Target, a dinitrogenase iron-molybdenum cofactor biosynthesis domain-containing protein from Spirochaetia: MLIAIPSDGESLDTSVCVSFGRAPFYCLYNTETKESRFLANSAADASGGAGIKAAQILVDNAIGTLITIRCGENAAKVLQNANVGLYKAIDLSVADNIDAFQNGKLPVLDKIHPGFHHGH
Binder, a nanobody, as first modelled and used as the first reference: QVQLQESGGGLVQAGGSLRLSCAASGITISTYMMAWYRQTPGKQRERIAIILTEGGTLYVDSVKGRFTISRDDAKNTMYLQMNSLIPEDTAVYYCNLRESGRLGGEEFWGRGTQVTVSS

Structure prediction before any mutation:
Amino acid sequence: MLIAIPSDGESLDTSVCVSFGRAPFYCLYNTETKESRFLANSAADASGGAGIKAAQILVDNAIGTLITIRCGENAAKVLQNANVGLYKAIDLSVADNIDAFQNGKLPVLDKIHPGFHHGH
Amino acid sequence: QVQLQESGGGLVQAGGSLRLSCAASGITISTYMMAWYRQTPGKQRERIAIILTEGGTLYVDSVKGRFTISRDDAKNTMYLQMNSLIPEDTAVYYCNLRESGRLGGEEFWGRGTQVTVSS
């Protein structure tokens, strides 16, 4: 299963990006191979609908779990329809969040932002 | 008293290999997230490789495919196998242990070992 986390950069010290749809990168971690890579987010510079575009990019990459600070309502619908689990990130690095998730320490993301918030 | 001791650093020609070790005493490493950091003069310390408590690994792109982080719980020791070394890998390398999944968790650092890659 692939875990995705919005990342401010490609450094392993990098914080989780506050913006899901406009994050410059996603850290992708494979729980089966136990390997990771960074995926550049082509939706980050979209004129509109960045959250929906980013959600589709993750679905196309066969992501099973998203760990994020927040997620817009329309993006969440795309992810949930594809059976992607949504979890709330903690205020630590990307790597810390992967480890916390694997140890069952992250809550489900249950507050989905309305679609009228444009991710500015 | 927790102590982390790095070893295996030194001078090596480009294309060569080194294996760094981080031996821990006063603590059992198997329940910690462990990492290697490196620092060049004038730059911030960079985390380059991570081994998670469940054994998964993460690497920055600049070392991926060349470096391998591992641990031996029986020897209470973490390793960094460094292959295909280039001059840009010249740095002081530090081992780090961090309590996983917890804000304000315990963190321990080694004293560092110098790696110098000549062209």

Both chains were numbered sequentially from their first residue, not by an antibody scheme. Every structure here was computed, and each effect on binding was read from a calculated interface score, not from an experiment.

The site on the target combined a loop (Glu10 to Asp13), strand residues Tyr29, Lys34, Ser36 and Phe38, a second loop (Ile90, Leu92, Ser93) and a helix carrying Ala95, Asp96, Ile98, Asp99, Gln102 and Asn103. It offered greasy patches at Leu12, Ile98 and Leu92, ringed by acids. In the starting model, the binder's Arg47 paired with target Asp13 and its Arg98 with Asp96. CDR2 lay across the middle: Ile50 and Leu58 on Leu12, Leu52 on Tyr29 and Ile98, Thr53 on Asp99.

The first mutant was M33L+L58R. In the reference, Met33 in CDR1 packed against target Ala95 and Asp96, and Leu58 in CDR2 against Leu12 and Ser36. Quick pass on M33L+L58R: predicted to hurt binding badly. The reference stayed. The model found no placement it could trust, so there were no new contacts to read, and the pair could not be split.

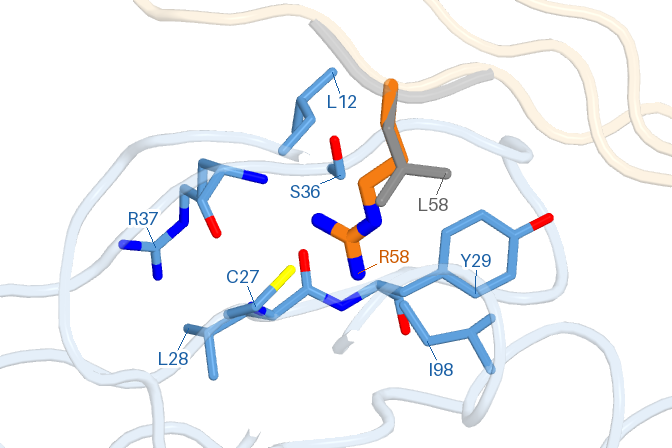
L58R, with the old side chain in gray, the new one in orange and target residues, among them Leu12, Ser36 and Ile98, in blue, the variant laid onto the earlier design's pose. Only one of the repeated predictions is pictured each time, with dashes for its possible hydrogen bonds; a bond that most other predictions lack is treated as absent in the text.

Next came L58R alone, at the same Leu58 contact with Leu12 and Ser36. The L58R variant of the binder was predicted to lose a great deal of affinity, and the reference was kept. Its position on the target could not be modelled with confidence. Arginine is longer than leucine and charged, which probably suited the greasy contact with Leu12 poorly.

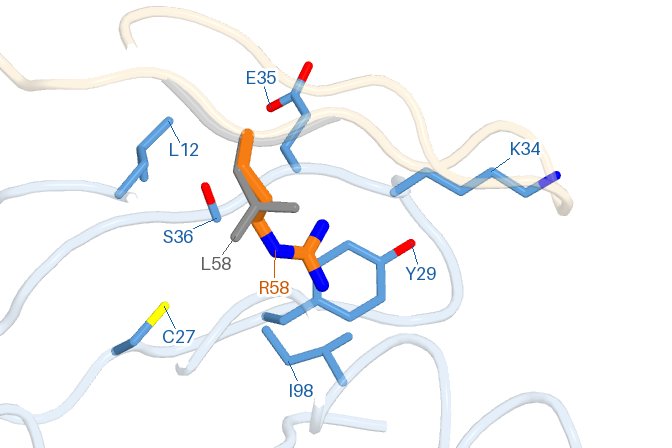
L58R near target Leu12, Lys34, Ser36 and Ile98, the variant laid onto the earlier design's pose.

T57A+L58R+L103A changed three residues. Thr57 shared a backbone-to-backbone hydrogen bond with target Lys34, Leu58 packed on Leu12 and Ser36, and Leu103 in CDR3 packed on Leu92. The interface with the target after these edits was predicted to be far less stable, and the reference did not change. No reliable pose emerged. L58R alone had already been enough for a large loss, so the other two edits could not be judged.

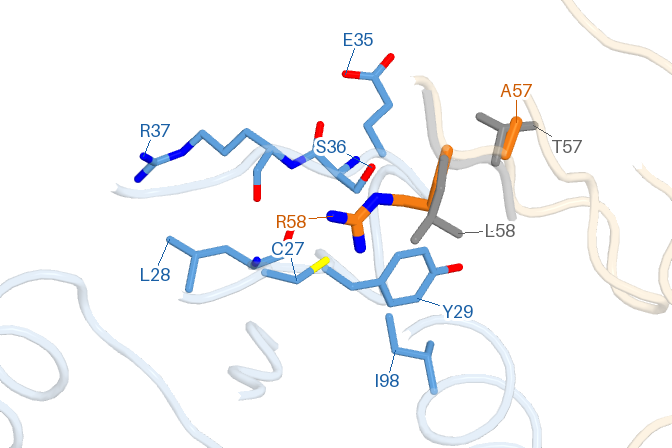
L58R and T57A near target Tyr29, Ser36 and Ile98, the variant laid onto the earlier design's pose.

E54L+L58R followed. Glu54 made a backbone hydrogen bond to target Lys34 and a side-chain one to Gln102; Leu58 sat on Leu12 and Ser36. Quick pass on E54L+L58R: expected to hurt binding severely. The reference stood. The binder could not be placed dependably, and with L58R present the result said little about leucine at 54.

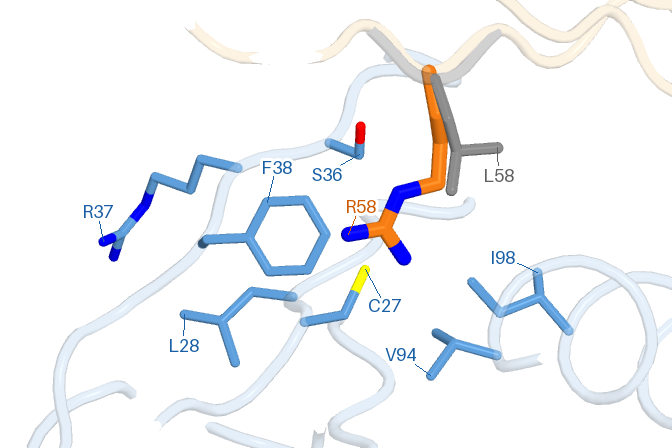
L58R near target Leu12, Ser36, Phe38 and Ile98, the variant laid onto the earlier design's pose.

R102K was a single edit in CDR3, where Arg102 only grazed target Leu92. The R102K variant of the binder was predicted to lose much of its affinity, so the reference was retained. The modelled pose was too uncertain to interpret. Lysine keeps the positive charge, and the slight old contact did not explain so large a drop.

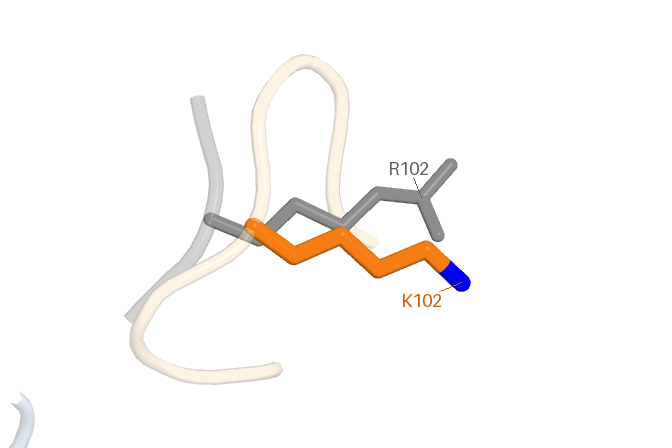
R102K, the variant laid onto the earlier design's pose, with no target residue close enough to be drawn.

T53Y was tried in CDR2. Thr53 bonded to target Asp99 through both backbone and side chain, packed against it, and also hydrogen-bonded to Asn103. The interface with the target after T53Y was modelled as much less stable, and the reference held. No firm pose was recovered. Tyrosine is far bulkier than threonine and may not have fitted where the small side chain had been.

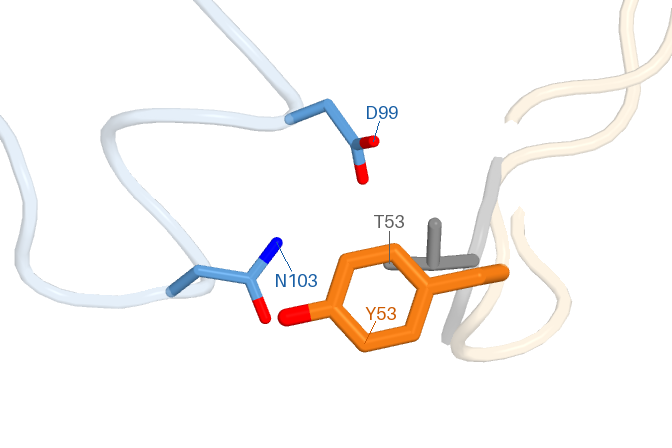
T53Y near target Asp99 and Asn103, the variant laid onto the earlier design's pose.

E54L+T57A+L58R touched three CDR2 positions: Glu54, bonded to target Lys34 and Gln102; Thr57, paired backbone to backbone with Lys34; and Leu58, on Leu12 and Ser36. Quick pass on the trio: predicted to hurt binding heavily. The reference was unchanged. The model again gave no dependable placement, and L58R could have accounted for the loss without the others.

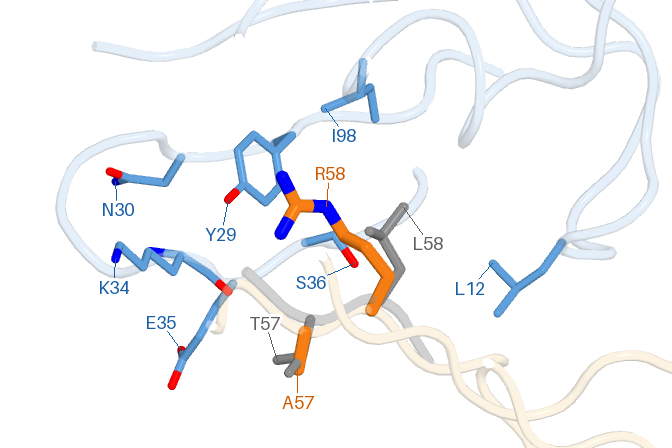
L58R and T57A near target Leu12, Lys34, Ser36 and Ile98, the variant laid onto the earlier design's pose.

T53K+G101I paired CDR2 with CDR3. Thr53 held target Asp99 and Asn103; Gly101 lightly touched Ile90, Leu92, Ala100 and Lys105. This variant of the binder was predicted to lose affinity by a wide margin, and the reference remained. Its pose was not trustworthy. Both new side chains were larger than the old ones, so crowding was a plausible cause, though neither edit was isolated.

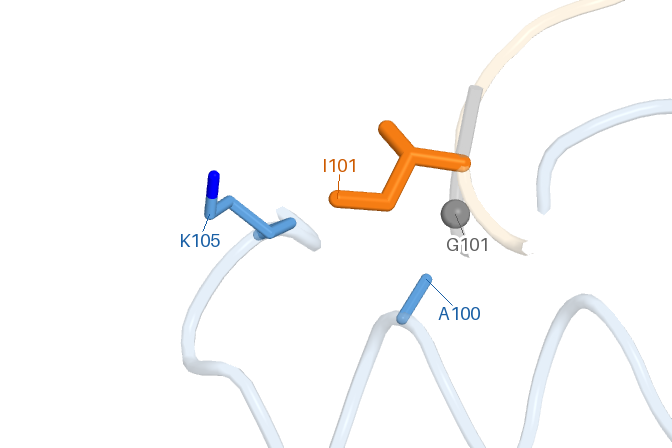
G101I near target Ala100 and Lys105.

G55S+T57S made two small changes in CDR2. Gly55 brushed target Lys34, and Thr57 shared its backbone hydrogen bond with the same residue. The interface with the target after G55S+T57S was predicted to be far less stable; the reference carried on. No pose could be relied upon, and the old contacts did not explain such a large effect from such modest edits.

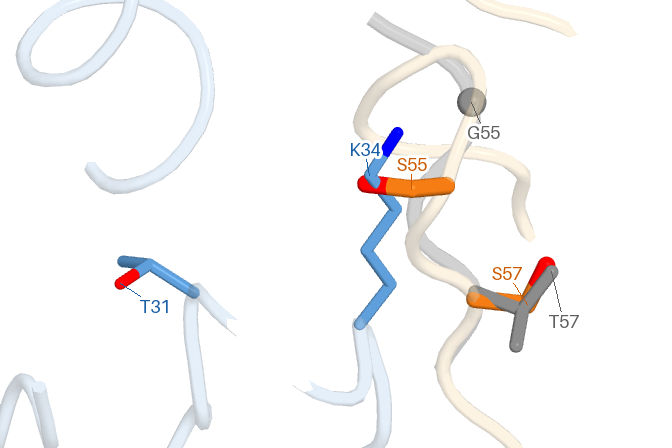
T57S and G55S near target Thr31 and Lys34, the variant laid onto the earlier design's pose.

M33L+L58R+Y59M came next. Met33 packed on target Ala95 and Asp96, Leu58 on Leu12 and Ser36, and Tyr59 skimmed Leu12, Ser36 and Phe38. Quick pass on the three edits: predicted to hurt binding strongly. The reference was kept. The model did not commit to a pose, and L58R clouded any reading of M33L or Y59M.

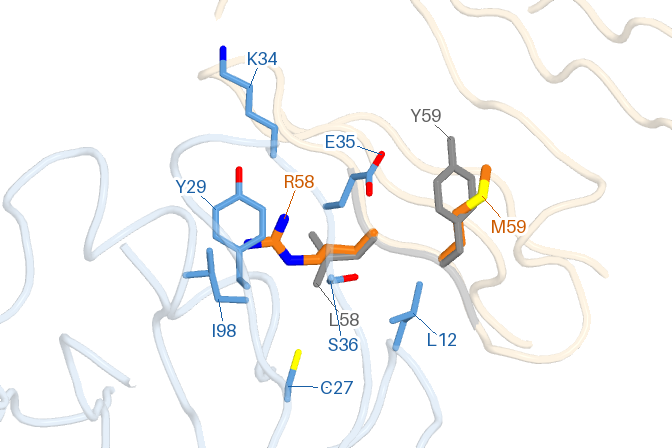
L58R and Y59M near target Leu12, Lys34, Ser36 and Ile98, the variant laid onto the earlier design's pose.

L58Y+G101V replaced Leu58, seated on target Leu12 and Ser36, and Gly101, lightly in touch with Ile90, Leu92, Ala100 and Lys105. This variant of the binder was predicted to lose affinity, and by a lot, so the reference stayed in place. Confidence in the pose was lacking. Both edits added bulk, a possible cause that could not be assigned to either one.

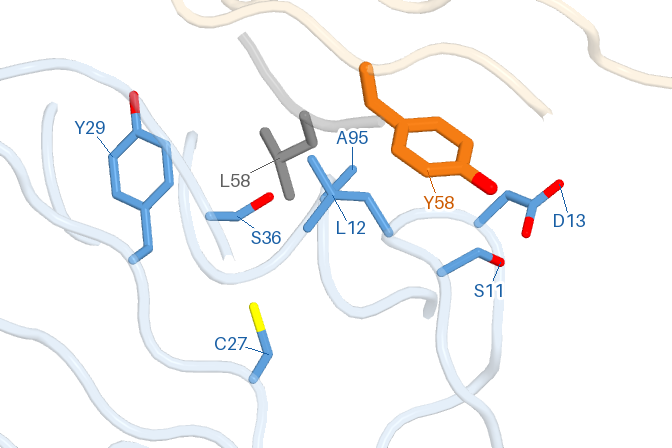
L58Y near target Ser11, Leu12, Ser36 and Ala95.

I50W enlarged a CDR2 residue that packed on target Leu12. The interface with the target after I50W was predicted to be much less stable, and the reference was not replaced. The computed placement was unreliable. Tryptophan is also greasy, so its size was the likelier problem.

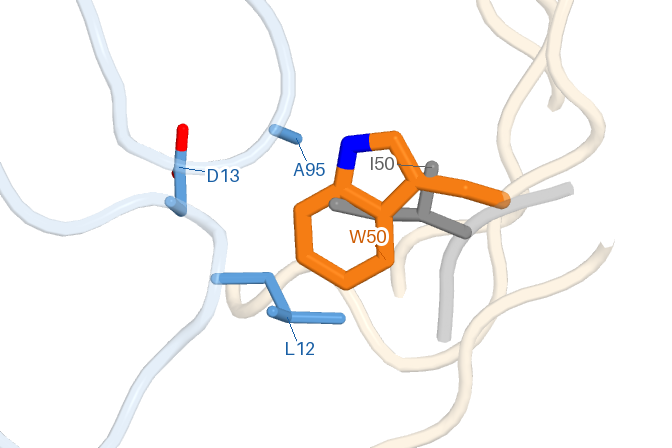
I50W near target Leu12, Asp13 and Ala95.

L52V+G55E joined two more CDR2 edits. Leu52 packed on target Tyr29, Ile98 and Asp99, while Gly55 brushed Lys34. Quick pass on L52V+G55E: predicted to hurt binding greatly. The reference persisted. No secure pose was found. The shorter valine may have filled the greasy contact less well, but the pair was never separated.

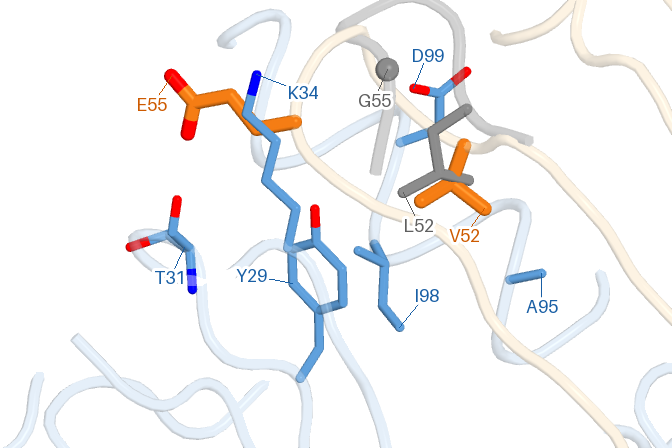
L52V and G55E near target Tyr29, Lys34, Ile98 and Asp99, the variant laid onto the earlier design's pose.

T53A+E54D+S100P changed Thr53, bonded to target Asp99 and Asn103; Glu54, bonded to Lys34 and Gln102; and Ser100, which hydrogen-bonded to Asp99 and, through its backbone, to Lys105. The variant of the binder was predicted to lose affinity on a large scale, and the reference stood. Its pose was too doubtful to list contacts. Alanine and proline both lack the hydroxyl of the residues they replaced, a likely handicap beside Asp99.

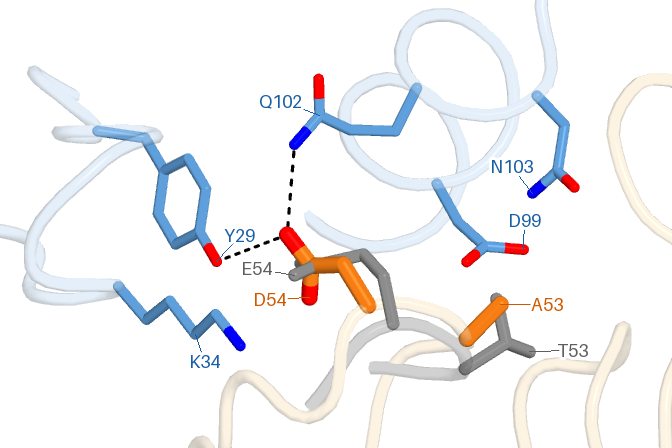
E54D and T53A near target Lys34, Asp99, Gln102 and Asn103.

E54L+L103A altered Glu54, with its backbone bond to target Lys34 and side-chain bond to Gln102, and Leu103, packed on Leu92. The interface with the target after E54L+L103A was predicted to be more stable, and this mutant became the new reference. Leu54 kept the backbone bond to Lys34 and packed on Gln102. Ala103 merely grazed Leu92, and the Ser100 bond to Lys105 disappeared. Leucine may have gained by being uncharged, but the two edits shared the result.

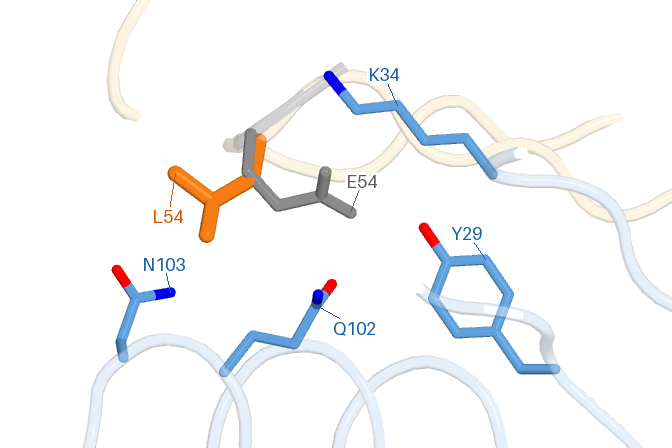
E54L near target Tyr29, Lys34, Gln102 and Asn103.

Y59M was made on that new reference, where Tyr59 lightly touched target Leu12, Ser36 and Phe38. Quick pass on Y59M: predicted to help binding. It became the reference. Met59 still skimmed Leu12 and Ser36, and Leu54 now packed on Asn103. Yet Arg47 lost its bonds to the backbone of Leu12 and to Asp13 through its own backbone, and Leu52 lost its packing on Tyr29. On balance, the contacts did not explain the gain.

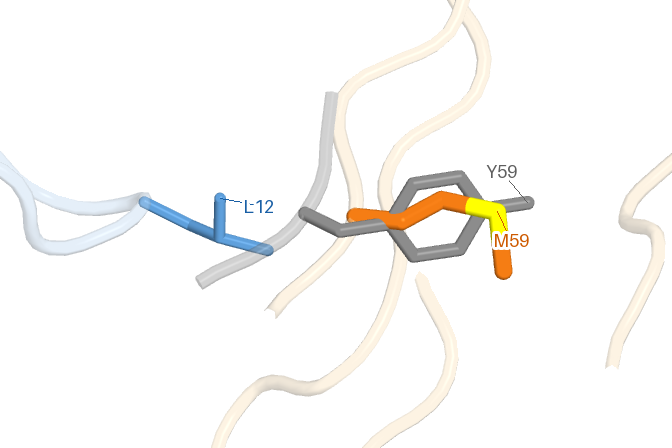
Y59M near target Leu12.

M33L+L58Q+R102K followed. By this point Met33 packed on target Ala95, Leu58 on Ile98, and Arg102 still grazed Leu92. This variant of the binder was predicted to gain affinity, and it was carried forward as the reference. Leu33 and Lys102 kept the old contacts. The Gln58 side chain hydrogen-bonded to the backbone of Glu10 and Leu12 and packed on Ser11 and Leu12. Arg47 gained a bond to Ser11, while Thr53 lost its bond to Asn103. Glutamine, polar but uncharged, was a plausible contributor, though the three edits came as a set.

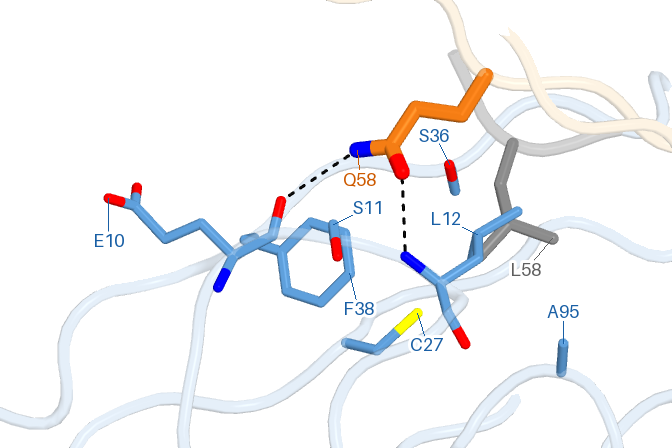
L58Q near target Glu10, Ser11, Leu12 and Ser36.

L33Y+S100I+K102F changed Leu33, on target Ala95; Ser100, hydrogen-bonded to Asp99; and Lys102, which grazed Leu92. The interface with the target after these edits was predicted to be far less stable, so the reference was kept. Tyr33 bonded to Ser93 and packed on Ala95 and Asp96, and Phe102 still only grazed Leu92. Ile100 packed on Asp99 without the hydrogen bond, and a greasy side chain against an acid was a likely weakness. No single edit could be blamed.

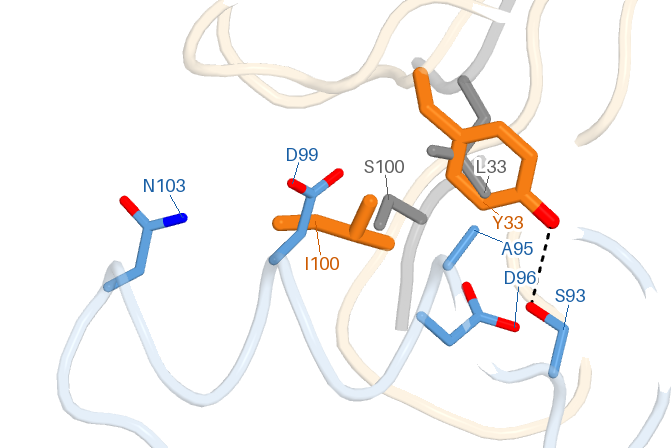
L33Y and S100I near target Ser93, Ala95, Asp96 and Asp99.

The best design overall was therefore the M33L+L58Q+R102K mutant, which also carried E54L, L103A and Y59M. It was predicted to bind far better than the starting nanobody: QVQLQESGGGLVQAGGSLRLSCAASGITISTYLMAWYRQTPGKQRERIAIILTLGGTQMVDSVKGRFTISRDDAKNTMYLQMNSLIPEDTAVYYCNLRESGKAGGEEFWGRGTQVTVSS

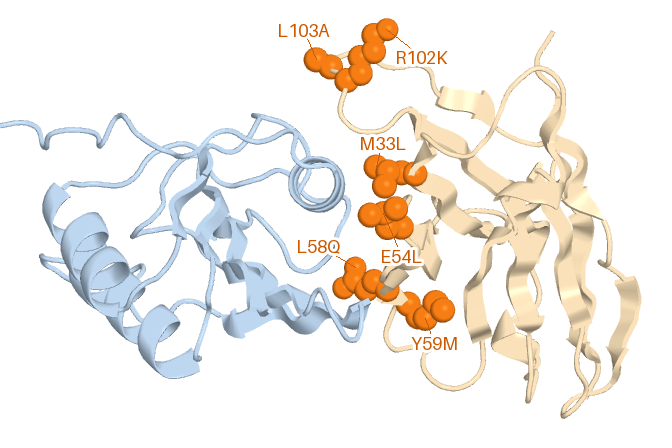
The whole final complex, target in pale blue and binder in pale orange, with the side chains that differ from the start as orange spheres.

The predictions favored a binder that met the target's acids with polar or positive groups and its greasy patches with side chains of moderate size. Arg47 at Asp13 and Arg98 at Asp96 carried salt bridges in the final model; neither was ever edited, so their importance was inferred from contacts alone.

Around target Asp99, positions 53 and 100 appeared to want small, hydroxyl-bearing residues. Tyrosine at 53 did badly alone, and every other replacement at either position sat in a losing combination. Position 50 wanted a compact greasy residue on Leu12, and position 52 probably a leucine near Ile98. Position 54 accepted leucine, which kept the backbone bond to Lys34.

Position 58 was the sharpest case: arginine failed alone, tyrosine failed in a pair, and glutamine worked within a favorable set, bonding to the Glu10 and Leu12 backbone. Position 33 suited leucine on Ala95, and position 59 took methionine well, for reasons the contacts left open. Lysine at 102 depended on its background, failing in the starting design but accepted later.

What the predictions advised against was bulk at 50, 53 and probably Gly101, a long charged side chain at 58, and casual changes at 55 and 57, where even small paired edits scored poorly.